Researcher: What surface does this nanobody cover on its target, the DUF2513 domain-containing protein from Paracoccus?

Modeller: It lies across several strands, the neighbouring loops and part of a helix, where hydrophobic side chains sit beside acidic ones and histidines. Structures and outcomes alike come from computation, with nothing measured at the bench.

Researcher: Numbering is sequential along each chain, without an antibody scheme.

The target is MKLDLDLIRDILLWIEENQSIAHDDIHDIELPGHNDHEVAYHVARLAKAGFVDATLQRVGGTDPGEIFLLYSIHAIEWPGHDLLEHLRDKTAMERAKGLLKAAGVKTLTELFKALQAEGADRLRLYLGGEI

The starting nanobody is QVKLEESGGGSVQTGGSLRLTCAASGRTDDVKVYGWFRQAPGKEREFVSGIKTRDGYTGYADSVKGRFTISRDNAKNTVDLQMNSLKPEDTAIYYCAAIRLRFSRDSDGLIYYWGQGTQVTVSS

A model of the two together, with the target as the first chain:
């Protein structure tokens, strides 16, 4: 299943909006145009990369036949908030999609590092006056 | 509590078909997956097929793909397993399962509710 950055953004936005209901874990995110399997898969990717604190449970999973993922999201981690800021608006999302196409960017972790590196370079140019 | 009752088991020859039905009752609104599992003599219980309650997404063990079809009737609260092209290796007790997620940060897991099982026997 391909990494869908629009879906990643929408999952993080959903958690951000609903995280103020702080006593219950999140486990049934409803996003139009996406089935539960797609959402669960992307939650698993976010959790593996350390952007959310979530527990994944597999029903019917054996190698190679993982069939169902169920999730319970406990919180967005600090890097997850930062990732969301790189995806939040149209311009940020288009930049992120451009970086995802670049050589050497195959994972969400690599994308996040590339986004951070770009931000640091712009700050150094601003503070240092060098181009 | 979730209560599950299987029906439709029996004996058939190789290449035959059977349809299993699982009727669910009780507190079913928290069930995330309905599934079919099977256990042959001397073997561990294994996953056969499942269906997600929210959006109807279906999944199958590799050994039954293309031969078995799971379906759910929300109005009747039943889950069916249509078994075609049966083989002697499909001989087992078939169990319906209702599966929910345990909501705990300290102890995550699946909670399984099981039916009594129904015997399927496929003769050569």

What does V33L+L110F do to the binder?

Modeller: It is predicted to bind more tightly, and this candidate becomes the parent. In CDR1, V33 touches target L70, whereas L33 also reaches V59 and F68. In CDR3, F110 keeps the leucine's contact with target Q57 and adds L70 and Y71. Both larger side chains cover more hydrophobic surface, so either could be responsible.

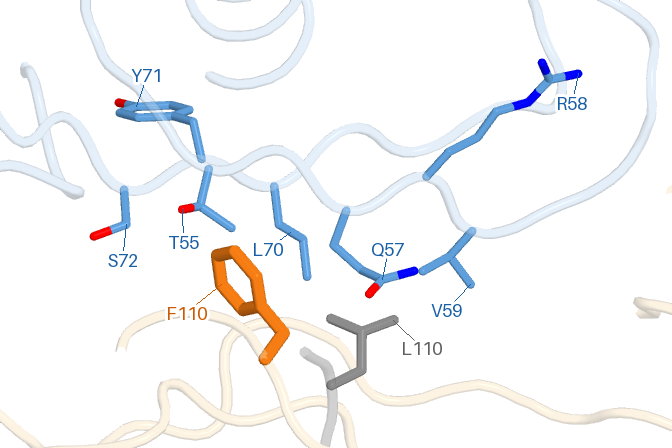
L110F near target Q57, L70 and Y71, with the old side chain gray, the new one orange and target residues blue. Here and below, any dashes link polar atoms that lie close in one sampled model; the text counts only contacts that most of the models share.

Researcher: What about L33R?

Modeller: Predicted binding is much weaker, and the candidate has no reliable placement on the target. L33 rests against target V59, F68 and L70, which probably offer nothing to offset burying a charge.

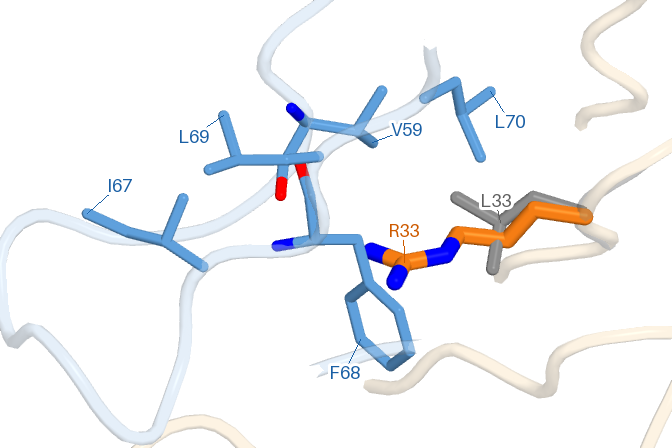
L33R laid onto the parent's pose, near target V59, F68 and L70.

Researcher: And K52N+R54Y, in CDR2?

Modeller: That candidate is predicted to bind far more weakly, and its pose is uncertain too. In the parent, K52 touches target D36 and F68 and hydrogen-bonds to the L69 backbone. R54 lies along target D28, E30 and D36, forming a salt bridge with D36. Shortening one side chain and removing both positive charges beside this acidic patch may be too costly.

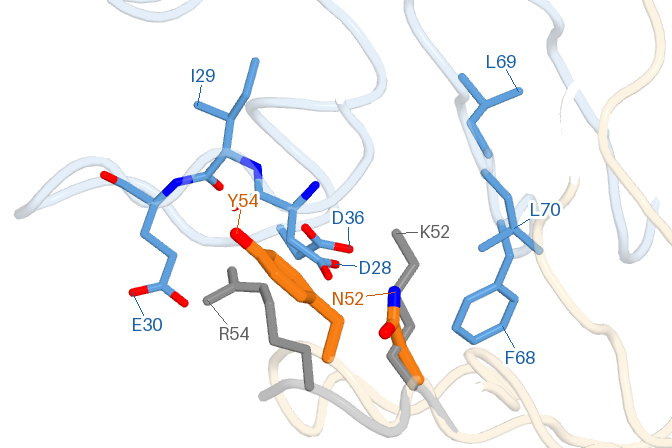
K52N+R54Y laid onto the parent's pose, near target D28, E30, D36 and F68.

Researcher: How does R100T fare?

Modeller: Predicted binding is essentially unchanged, so the parent stays. Neither side chain at this CDR3 position makes lasting contact with the target, which probably explains the tolerance.

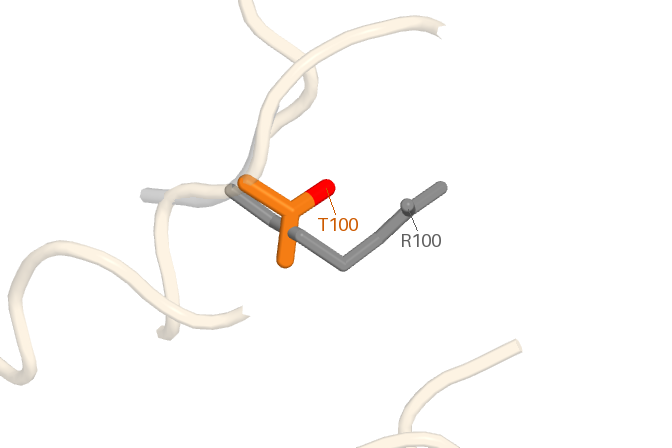
R100T, with no target residue close enough to draw.

Researcher: What happens with G50F+R54S?

Modeller: It is predicted to bind more weakly. In CDR2, F50 leans on target F68, which the glycine only grazes, but the binder's framework F47 loses that same partner. S54 hydrogen-bonds to target D36, giving up the arginine's salt bridge and its reach to D28 and E30. Either swap could account for the decline.

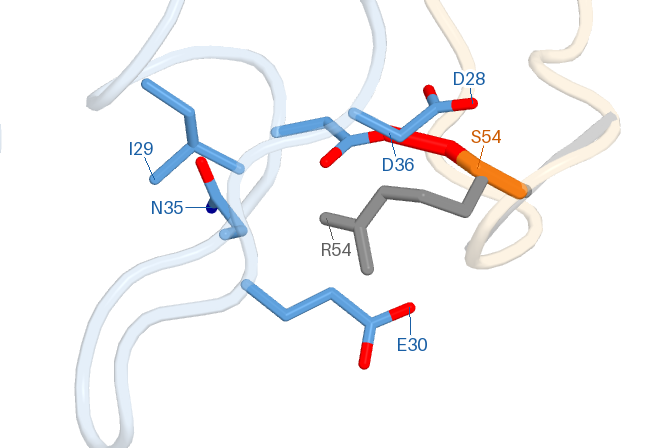
R54S near target D28, E30 and D36.

Researcher: And G50R+Y57F?

Modeller: Binding is predicted to be much weaker. R50 reaches target V59, E66 and F68 and hydrogen-bonds to the E66 backbone, while F57 keeps the tyrosine's contacts with H37 and F68. Binder F47 again loses target F68, so bulk at 50 may crowd it, though the missing tyrosine hydroxyl could also matter.

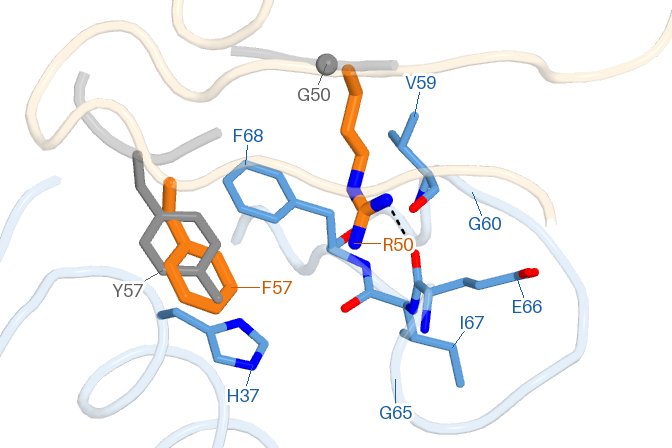
G50R+Y57F near target H37, V59, E66 and F68.

Researcher: What comes of L33M+G109S?

Modeller: Tighter binding is predicted, making this the new parent. M33 meets target V59, F68 and L70 just as leucine does. In CDR3, G109 skims target T55, while S109 has no persistent partner. Nearby, binder D108 moves its hydrogen bonding from target T55 and H74 to S72, and binder F103 gains H27. A flexible methionine or a resettled loop might help, but the contacts don't decide between them.

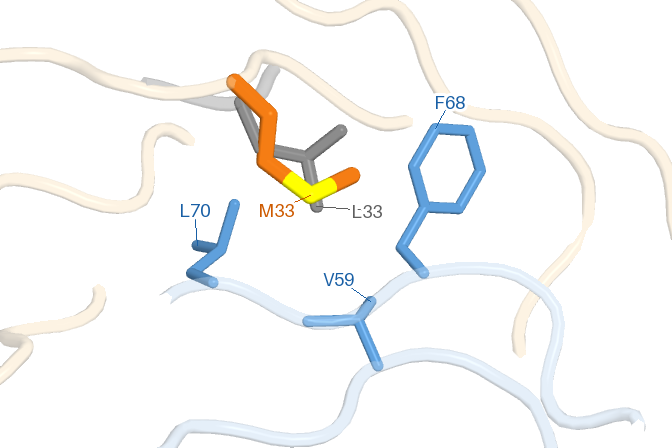
L33M near target V59, F68 and L70.

Researcher: How about M33V+K52Y?

Modeller: This candidate is predicted to bind about as well as the parent, which stays. V33 loses target V59. Y52 gives up the lysine's salt bridge with target D36, but adds H37 while still touching D36, F68 and L70 and bonding to the L69 backbone. A loss and a gain may be cancelling.

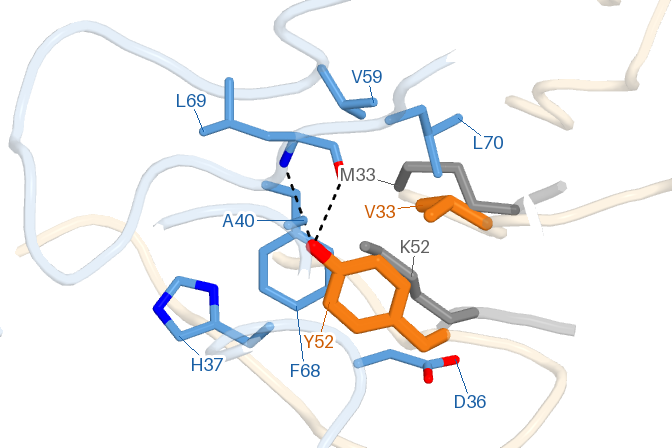
M33V+K52Y near target D36, H37, V59, F68 and L70.

Researcher: What does T58R+F110V do?

Modeller: It is predicted to bind far more weakly. Position 58 in CDR2 only brushes target F68 with either side chain. F110 spans target T55, Q57, L70 and Y71, whereas V110 retains just Q57, and binder M33 also loses L70. Removing the ring seems the likelier cause, although it isn't tested alone.

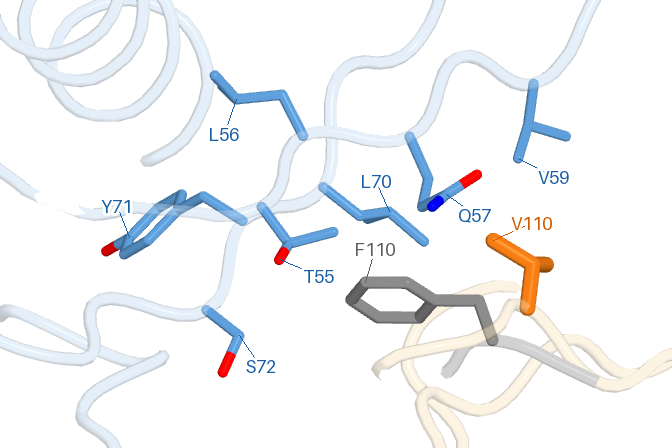
F110V near target T55, Q57, L70 and Y71.

Researcher: And K32H+L101H?

Modeller: Predicted binding weakens sharply. In CDR1, K32 hydrogen-bonds to target H27, touches L70 and forms a salt bridge with D28, while H32 hardly reaches D28. In CDR3, H101 keeps target H27 but loses the leucine's contact with S72, and binder F103 slips off H27. Histidine, shorter and mostly neutral, probably substitutes poorly for lysine here, though both swaps may contribute.

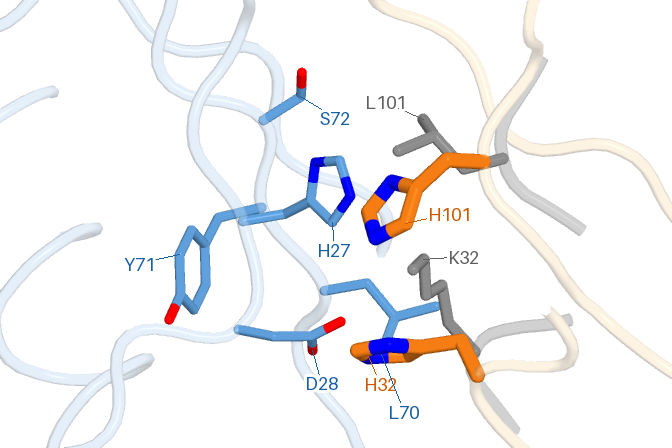
K32H+L101H near target H27, D28, L70 and S72.

Researcher: What about M33E+G59F?

Modeller: The prediction is much weaker binding, with no trustworthy pose. Glutamate would put a charge where M33 meets target V59, F68 and L70, echoing the arginine there. Binder G59 in CDR2 just skirts target I67 and F68, so a ring might also clash.

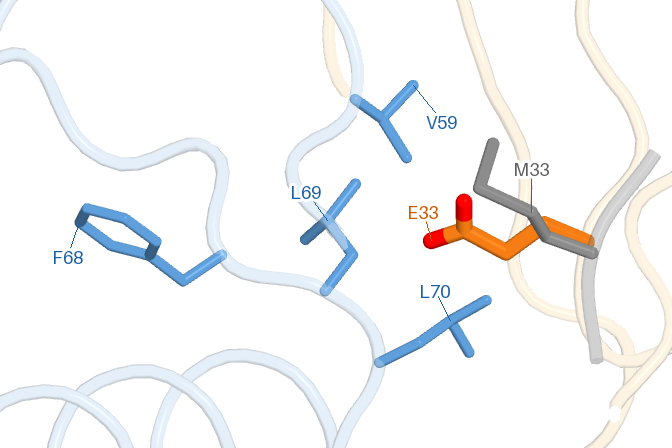
M33E near target V59, F68 and L70.

Researcher: How does D55E+F110L come out?

Modeller: It is predicted to bind much more weakly than the parent. In CDR2, E55 remains close to the like charge of target D36 but lacks the aspartate's hydrogen bond to that residue's backbone. L110 holds target Q57 and L70 while losing T55 and Y71. Both losses plausibly count.

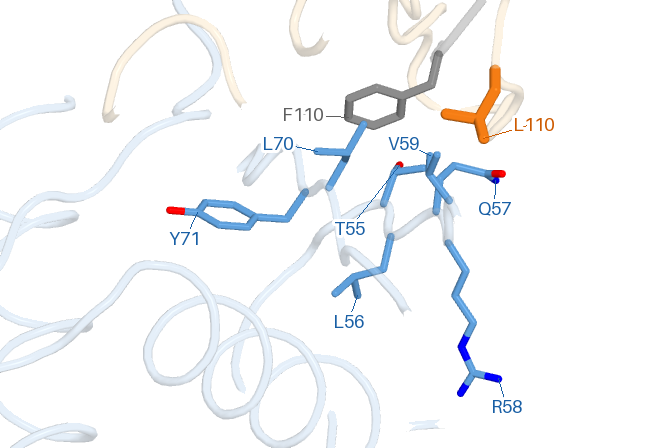
F110L near target T55, Q57, L70 and Y71.

Researcher: And K52F by itself?

Modeller: This one is predicted to bind more tightly and takes over as parent. F52 forfeits the salt bridge with target D36 and the hydrogen bond to the L69 backbone, yet touches D36, F68 and L70 and adds H37. Binder K32 also gains a hydrogen bond to the target's H27 backbone. Filling this partly hydrophobic site with a ring appears to be worth more than the lysine's polar bonds.

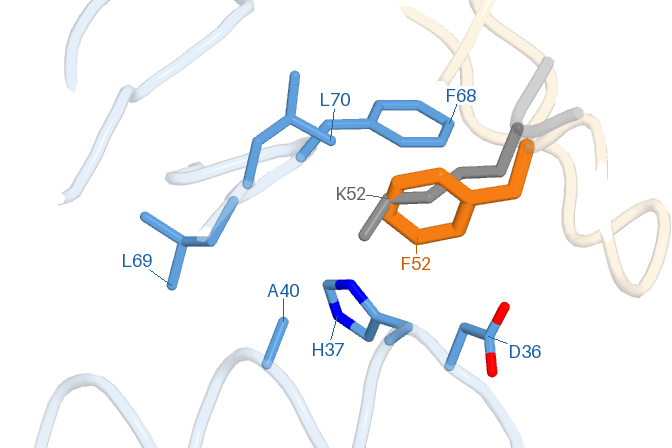
K52F near target D36, H37, F68 and L70.

Researcher: What follows from F52Q+Y112I?

Modeller: Far weaker binding is predicted. Q52 keeps only target F68, letting go of D36, H37 and L70. In CDR3, Y112 has glancing contact with target Q57, R58 and V59, and I112 has nothing stable. The larger loss of contact points to position 52, without excluding 112.

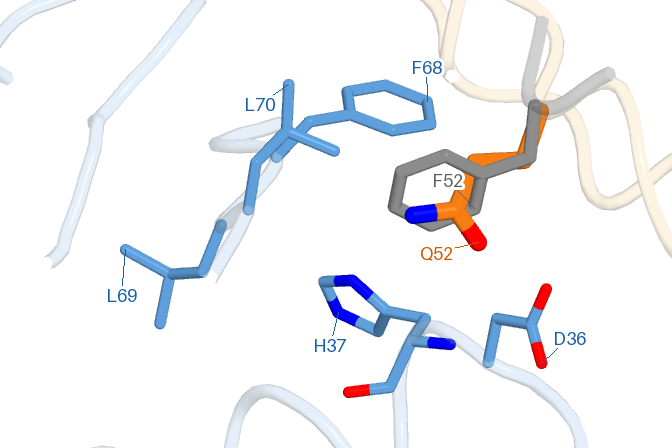
F52Q near target D36, H37, F68 and L70.

Researcher: And M33I+D55Q?

Modeller: That candidate is predicted to bind much more weakly. I33 keeps the methionine's partners, target V59, F68 and L70. Q55 removes a like charge and hydrogen-bonds to target D36, but no longer to its backbone. Binder K32 loses its hydrogen bonds to target H27, and binder Y57 loses F68. The aspartate's geometry may matter, or branched isoleucine may shift CDR1.

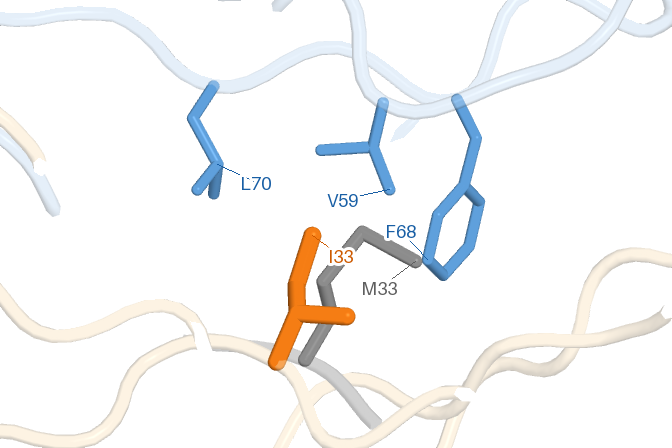
M33I near target V59, F68 and L70.

Researcher: Which design is best overall?

Modeller: The K52F candidate, which carries V33M+K52F+G109S+L110F relative to the start. It is predicted to bind far more tightly than the starting nanobody, with a confidently modelled interface.

Its sequence is QVKLEESGGGSVQTGGSLRLTCAASGRTDDVKMYGWFRQAPGKEREFVSGIFTRDGYTGYADSVKGRFTISRDNAKNTVDLQMNSLKPEDTAIYYCAAIRLRFSRDSDSFIYYWGQGTQVTVSS

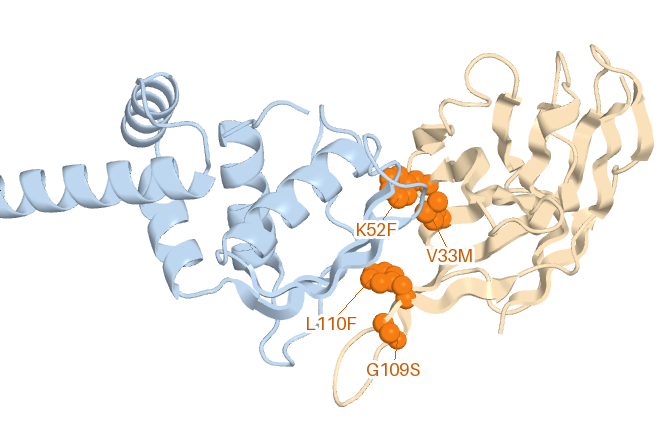
The whole final complex, with the target pale blue, the binder pale orange and side chains that differ from the start as orange spheres.

Researcher: So what does this target want from a binder?

Modeller: The predictions favor hydrophobic cover over target V59, F68 and L70. That means an uncharged, greasy side chain such as methionine at binder 33, phenylalanine at 52 reaching toward target H37, and phenylalanine at 110 extending to target Y71, supported by binder F47, Y57 and I99. Around the edge, they favor keeping binder K32 and L101 by target H27, R54 against the acidic E30 and D36, and D55 at the D36 backbone.

They disfavor charge at binder 33, and candidates with bulk at 50, asparagine or glutamine at 52, or a smaller aliphatic side chain at 110. Only L33R and K52F isolate an effect at the interface, so the other preferences are inferences from paired swaps.